# Designing a nanobody against an Ancylobacter DUF6894 protein

A helical glutamate was the most distinctive residue at the chosen site on the target, a DUF6894 domain-containing protein from Ancylobacter. Nonpolar side chains lay beside it, with strands and polar loops completing the surface. The binder was a 126-residue nanobody. All structures and binding outcomes here were computed, not measured.

Target sequence: MPLYRFRLTGQDQETPVDLPDDDAAWAQVRALCGEILTDVNANLPSGADWQITATDHRGQDVGSIRIVASRRQRPLS

Starting nanobody: QVQLVESGGGLVQPGGSLRLSCAASGSIFSDYFYGWYRQAPGKQRELVAHISRARMTNYADSVKGRFTISRDNAKNTVYLQMNSLKPEDTAVYYCNENKRSFYGRDDDPDDEDSSWGQGTQVTVSS

The predicted pose of the binder on its target:
């Protein structure tokens, strides 16, 4: 079963996972993306920039999702 | 009521292995983030390993390559496999459950959202 590695921007550690193919690795990238977006503590501040990347056992990119947050900041009068 | 019960601690010689277990109840296990922390006498509690709901893992530098965190959602259990144990690994090991992720925050989770086990002693000595 092929080995894939998953990395989140700002983390210098990768998570190795044995998965059957690239489609499964891509599903895992999407699952991690959903985890960040639905995390009760993940108040994505304006300017937040997260990227989740999967690579195969040869180090080649399988795919990535980048999340960039922008939110209107209301001035206090 | 959430309950976390650690087990698998004990006395082991340097170079030995132990596997810690944390059985969780009273919560929907798959909705939570888990971690192992440890505290040696006279020291602050420190992160050992985290695992996310989607099984993303993170380790303290001192245990990388020697320890492996895992989770079994069918058994509502978190594991810490500890290999190549050293005397400096001697500590009480605590399981932590949190609805909040560990992304983008420090290693000391908010007590309001955390549940802790009672701990299991690991002693590495010849």
């Amino acid at each position: 079963m092929p080995l894939y590695r998953f990395r989140l921007t700002g983390q210098d550690q990768e998570t190795p996972v044995d998965l059957p193919d690239d489609d499964a690795a891509w599903a895992q990238v999407r699952a991690l993306c959903g985890e960040i977006l639905t995390d009760v503590n993940a108040n994505l501040p304006s300017g937040a920039d997260w990227q989740i990347t999967a690579t195969d056992h040869r180090g080649q990119d399988v795919g990535s999702i980048r999340i960039v947050a922008s939110r209107r900041q209301r001035p206090l009068s | 009521q959430v309950q976390l019960v650690e087990s698998g601690g004990g006395l082991v010689q340097p170079g030995g292995s132990l596997r810690l277990s944390c059985a969780a109840s009273g919560s929907i296990f798959s909705d939570y983030f888990y971690g192992w922390y440890r505290q040696a006498p006279g020291k602050q509690r420190e992160l050992v390993a985290h695992i996310s709901r989607a099984r993303m893992t993170n380790y303290a530098d001192s245990v990388k390559g020697r320890f492996t965190i895992s989770r079994d959602n069918a058994k509502n259990t978190v594991y810490l496999q500890m290999n190549s144990l050293k005397p400096e690994d001697t500590a009480v090991y605590y399981c932590n459950e949190n609805k909040r992720s560990f992304y983008g925050r420090d290693d000391d989770p908010d007590d309001e959202d955390s549940s802790w086990g009672q701990g299991t002693q690991v002693t590495v000595s010849s």

Residues are numbered sequentially along each chain, without an antibody numbering scheme. Substitutions always refer to the nanobody. Each design was made from, and compared with, the best one so far, called the template.

## A54G

Ala54 in CDR2 rested against target Leu32, and its backbone hydrogen-bonded to target Gln28 and Glu35. Relative to the template, predicted binding deteriorated with A54G.

The variant could not be placed reliably on the target. Glycine removes the methyl group and makes the backbone more flexible, so the loop may have lost a small hydrophobic foothold on the helix. The starting nanobody remained the template.

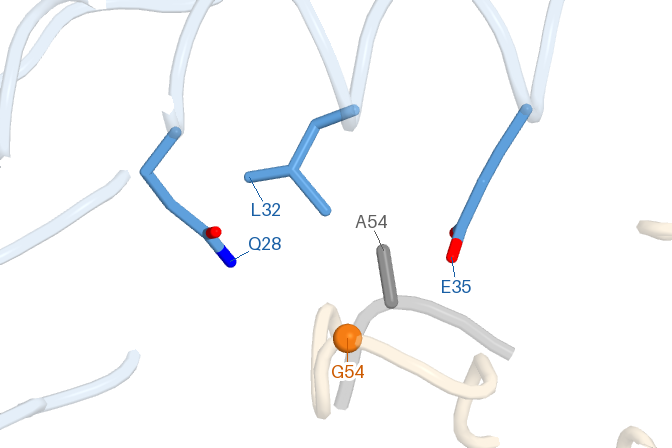
A54G near target Gln28, Leu32 and Glu35, with the old side chain in gray, the new one in orange and target residues in blue. Only one of the repeated predictions is pictured each time, with dashes for its possible hydrogen bonds; only those that persist from model to model count as bonds in the text.

## R53P

Arg53 in CDR2 engaged target Glu35 through a salt bridge, packing and hydrogen bonds, including one from its own backbone. It also hydrogen-bonded to target Thr38. With R53P, modelled binding weakened.

No dependable complex emerged, and the substitution was dropped. Proline lacks both a charge and a backbone NH, and it constrains the loop, any of which could have disturbed the grip on Glu35.

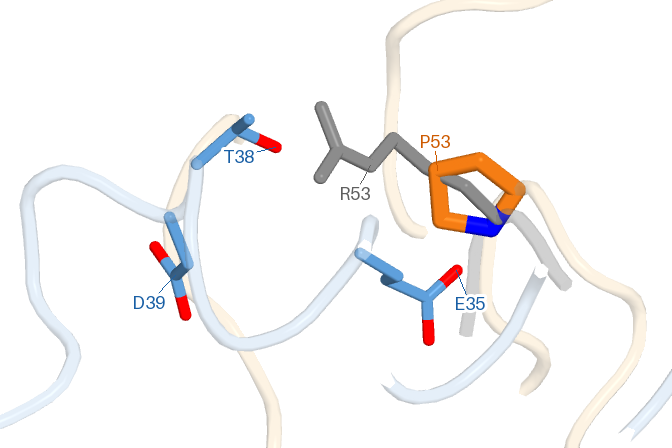
R53P with target Glu35, Thr38 and Asp39.

## M56A

Met56 in CDR2 lay against Phe6 and Arg7 on a target strand and Leu32 on the helix. M56A diminished predicted affinity versus the template.

The binding arrangement became uncertain. Alanine was probably too short to fill the space between strand and helix, and methionine was kept.

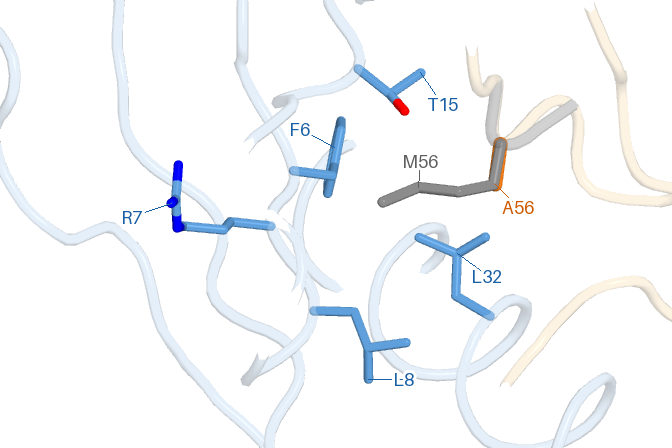
M56A with target Phe6, Arg7, Leu8, Thr15 and Leu32.

## G104F

Gly104 in CDR3 only grazed target Trp50. Applied to the template, G104F yielded a tighter binder in the prediction.

Phe104 settled against target Leu8 and Trp50. Its ring likely buried nonpolar surface that glycine had left uncovered. This design became the template.

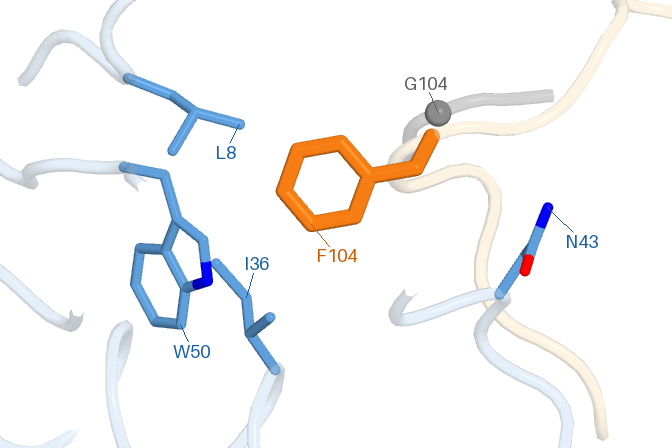
G104F with target Leu8, Ile36, Asn43 and Trp50.

## R53K and N58F

In this template, CDR2 residue Arg53 met target Glu35 with a salt bridge, packing and a backbone hydrogen bond, while Asn58 hydrogen-bonded to target Gln13. For R53K with N58F, computed binding improved relative to the template.

Lys53 kept the backbone bond and packing but not the salt bridge, Phe58 only brushed Gln13, and binder Met56 picked up contact with target Phe6. These contacts did not clearly explain the gain, and neither substitution could be credited alone. Both were carried forward.

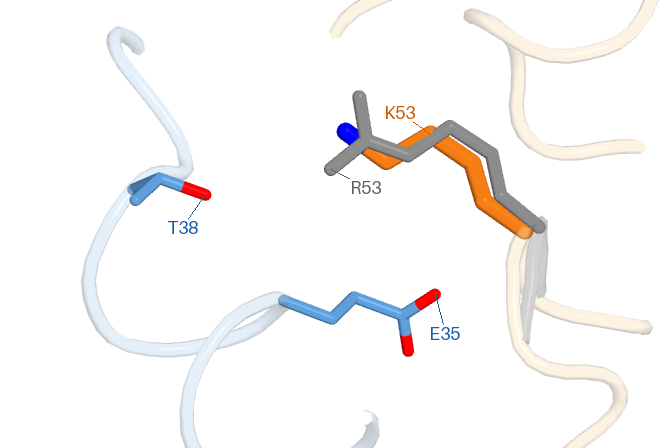
R53K with target Glu35 and Thr38.

## K53T

Lys53 lay along target Glu35 and hydrogen-bonded to it through the backbone. With K53T, predicted binding weakened sharply.

Thr53 preserved the backbone bond and added a side-chain hydrogen bond to Glu35, but lost the packing. A long, positive side chain seemed to suit this acidic spot better than a short hydroxyl, even without a salt bridge. Lysine stayed.

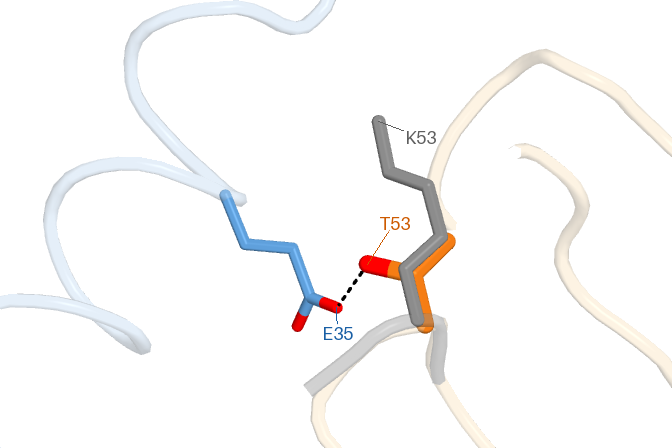
K53T beside target Glu35.

## Y103L and D113E

In CDR3, Tyr103 contacted target Leu8, Glu35 and Ile36 and hydrogen-bonded to Glu35, while Asp113 hydrogen-bonded to target Asn41. Together, Y103L and D113E left predicted affinity greatly diminished.

The modelling gave no trustworthy placement, and the pair was discarded. Leucine cannot reproduce tyrosine's combination of a broad ring and a hydroxyl, a plausible cause, although a contribution from D113E could not be excluded.

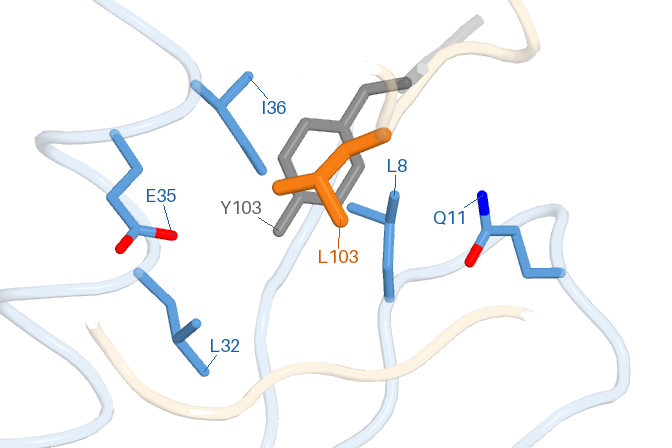
Y103L with target Leu8, Gln11, Leu32, Glu35 and Ile36.

## A54L

Ala54 still touched target Leu32 and made backbone hydrogen bonds to target Gln28 and Glu35. A54L yielded a binder predicted to be tighter than the template.

Leu54 kept those bonds and spread across target Ala31, Leu32 and Glu35. Elsewhere, binder Phe104 reached target Asn43, while binder Met56 and Arg100 lost contact with target Leu8 and Asn41, respectively. Fuller nonpolar coverage of the helix probably drove the gain, consistent with the earlier loss on glycine. This design became the template.

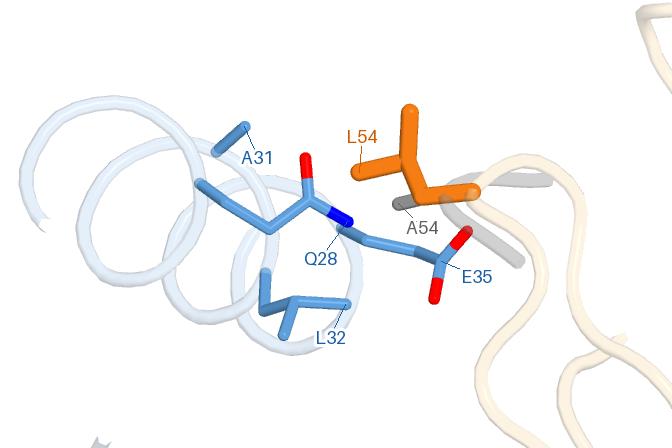
A54L with target Gln28, Ala31, Leu32 and Glu35.

## D108P and D113Y

Neither Asp108 nor Asp113 in CDR3 had a persistent target contact in this template. With D108P and D113Y, predicted binding persisted essentially unchanged.

The new residues also stayed off the target, though binder Arg100 regained contact with target Asn41. This stretch of the loop apparently contributed little directly, and the template was kept.

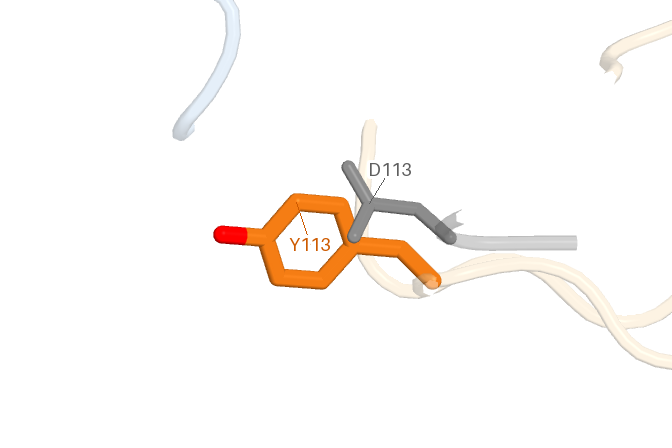
D113Y, with no target residue near enough to draw.

## F33A

Phe33 in CDR1 leaned against target Glu35. With F33A, modelled binding weakened.

Ala33 made no lasting contact, and CDR3 contacts shifted. Binder Ser101 lost its side-chain bond and packing with target Asp39 and bonded to Glu35 instead, Phe102 came against Glu35, and Tyr103 left target Leu8. The ring at 33 may therefore have supported CDR3 as well as touching the target. It was retained.

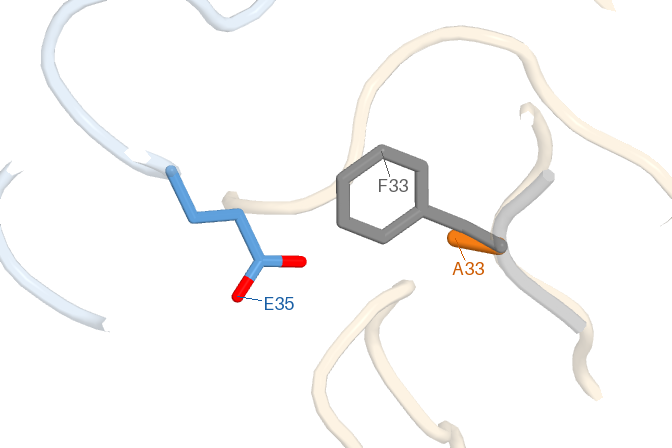
F33A beside target Glu35.

## T57L and S101N

Thr57 in CDR2 hydrogen-bonded to target Thr15 through both backbone and side chain. Ser101 in CDR3 did the same with target Asp39 and also nestled against it. T57L with S101N greatly diminished computed affinity versus the template.

Both backbone bonds survived, but both side-chain bonds disappeared. Leu57 rested on Thr15, Asn101 no longer fitted against Asp39, and binder Phe58 lost a contact with target Gln11. Small hydroxyl side chains may have suited these polar partners, though the loss could not be assigned to either position. Neither substitution was kept.

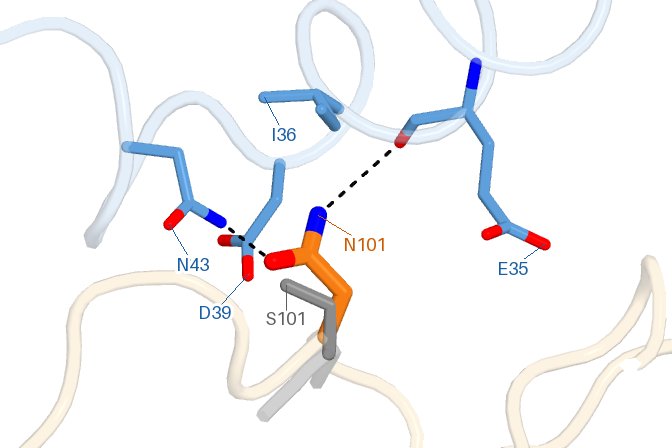
S101N with target Glu35, Ile36, Asp39 and Asn43.

## I28D and R55G

Ile28 in CDR1 had no regular target contact, and Arg55 in CDR2 only skimmed target Thr15. I28D with R55G yielded a binder predicted to be about equivalent to the template.

Asp28 stayed clear of the target, and Gly55 remained marginal. Binder Met56 gained contact with target Leu8, while Phe104 lost target Asn43. Both substituted positions seemed peripheral, and the template stood.

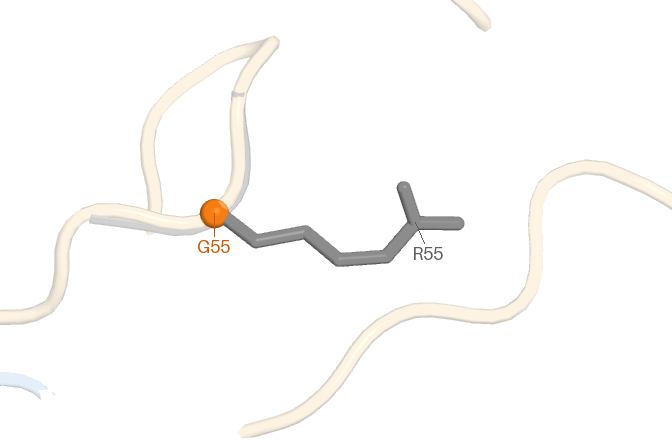
R55G in the design that also carried I28D, with no target residue near enough to draw.

## R55G

This design changed only Arg55, with its faint contact to target Thr15. Relative to the template, predicted binding was about the same with R55G.

Gly55 was similarly marginal, and binder Arg100 picked up target Asn41. The arginine side chain thus appeared dispensable despite sitting between Leu54 and Met56. The template was left as it was.

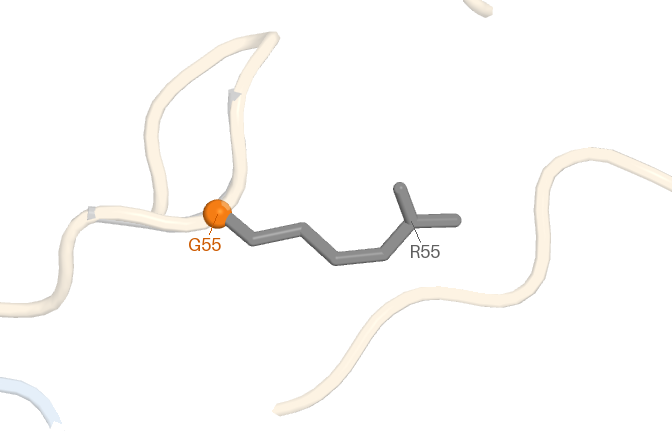
R55G alone, with no target residue close enough to show.

## S52D

Ser52 in CDR2 hydrogen-bonded to target Glu35. With S52D, predicted binding weakened severely.

Asp52 pressed a negative charge against Glu35. The bonds to Glu35 from the binder's Leu54 backbone and Tyr103 disappeared, and binder Met56 exchanged contact with target Arg7 for Thr15. Repulsion probably unsettled the whole network around the glutamate. Serine was kept.

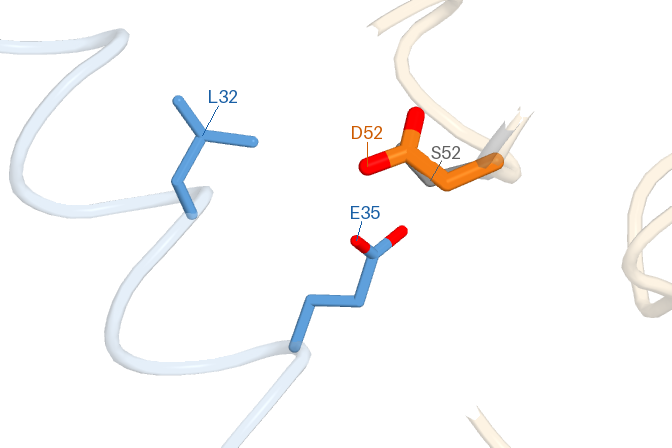
S52D with target Leu32 and Glu35.

## M56V and S101Y

Met56 spanned target Phe6, Arg7 and Leu32, while Ser101 was hydrogen-bonded snugly to target Asp39. M56V with S101Y reduced expected affinity far below the template's.

No reliable complex was obtained. Valine may have lacked methionine's reach, as proposed for alanine, and tyrosine may have crowded Asp39. The effects could not be separated, and both substitutions were dropped.

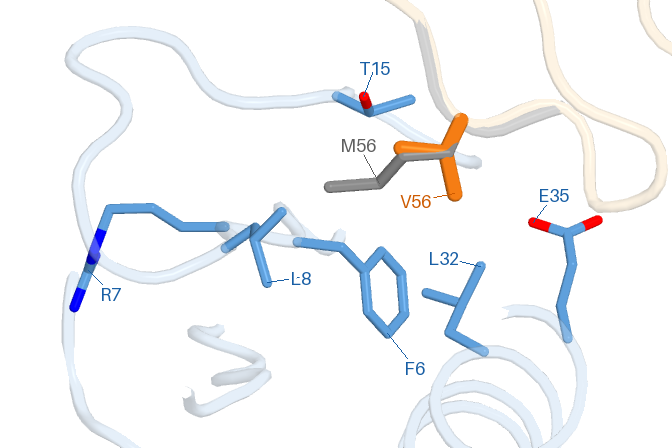
M56V laid onto the template's pose, with target Phe6, Arg7, Leu8, Thr15, Leu32 and Glu35.

## L54G

Leu54 covered target Ala31, Leu32 and Glu35, with backbone hydrogen bonds to Gln28 and Glu35. L54G yielded a much looser binder in the prediction.

Gly54 retained the backbone bonds but none of the packing. Binder Arg100 gained a hydrogen bond to target Asn41, and Phe104 lost target Asn43. The ordering of leucine over alanine over glycine suggested that nonpolar bulk mattered here beyond the backbone bonds. Leucine stayed.

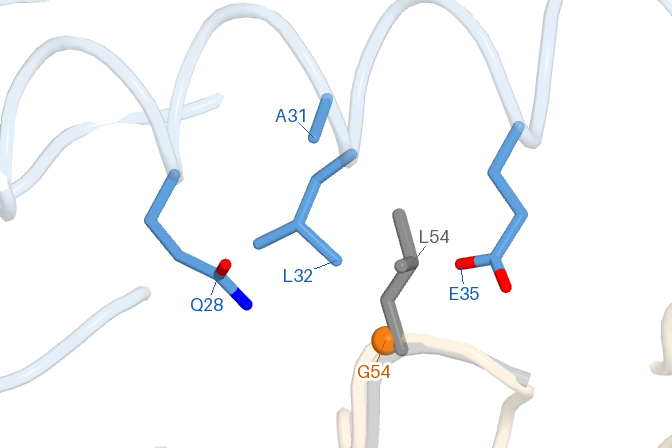
L54G with target Gln28, Ala31, Leu32 and Glu35.

## S52K and M56I

Ser52 supplied a hydrogen bond to target Glu35, and Met56 lay against target Phe6, Arg7 and Leu32. For S52K with M56I, computed binding deteriorated greatly relative to the template.

The variant had no well-defined position on the target. Lysine may have been too large despite its complementary charge, or branched isoleucine may have fitted poorly where flexible methionine had lain. Neither was tested alone, and neither was adopted.

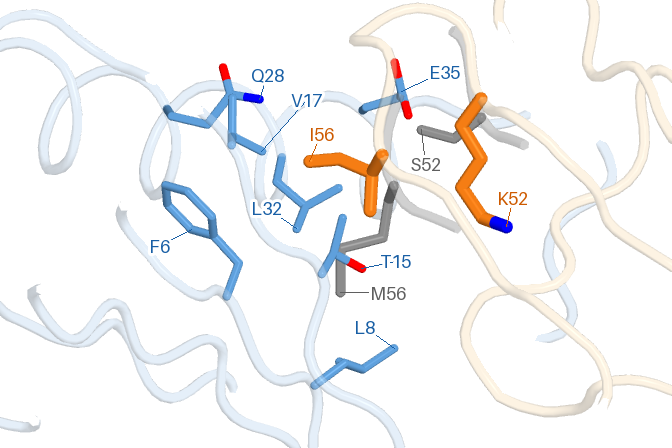
M56I and S52K with target Phe6, Leu8, Thr15, Val17, Gln28, Leu32 and Glu35.

## The resulting nanobody

The best design carried R53K, A54L, N58F and G104F. It was predicted to bind far better than the starting nanobody, with moderate confidence in the modelled interface.

Final sequence: QVQLVESGGGLVQPGGSLRLSCAASGSIFSDYFYGWYRQAPGKQRELVAHISKLRMTFYADSVKGRFTISRDNAKNTVYLQMNSLKPEDTAVYYCNENKRSFYFRDDDPDDEDSSWGQGTQVTVSS

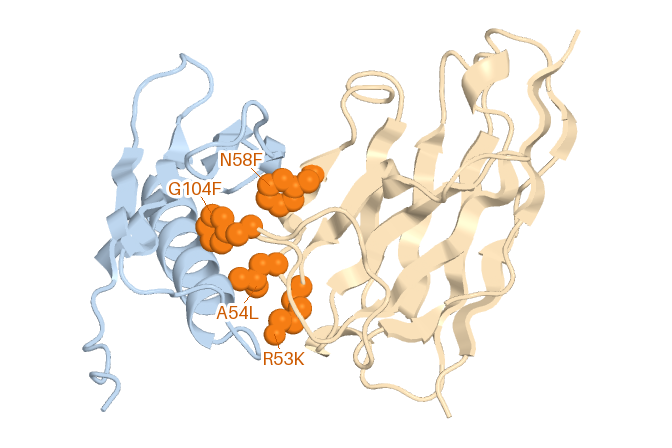
The whole final complex, with the target in pale blue, the binder in pale orange and side chains that differ from the start as orange spheres.

## What this target wants from a binder

The predictions favored surrounding target Glu35 with hydrogen bonds and packing. On the binder, this meant a small hydroxyl at 52, a long basic side chain at 53, an aromatic ring at 33, and backbone bonds from 53 and 54. Tyr103 also bonded to Glu35, though it was replaced only as part of a pair.

They also favored covering the neighboring nonpolar surface: leucine at 54 against target Ala31 and Leu32, a long, flexible methionine at 56 against Phe6 and Leu32, and phenylalanine at 104 against Leu8 and Trp50. Evidence from paired substitutions supported keeping the hydroxyls of binder Thr57 and Ser101 for target Thr15 and Asp39. Binder Phe58 ended up against target Gln11, but its own contribution was unresolved.

The predictions argued against a negative charge at 52, proline or threonine at 53, and trimming the side chains at 33, 54 or 56. Positions 28, 55, 108 and 113 tolerated the substitutions tried on the final template, with no predicted gain.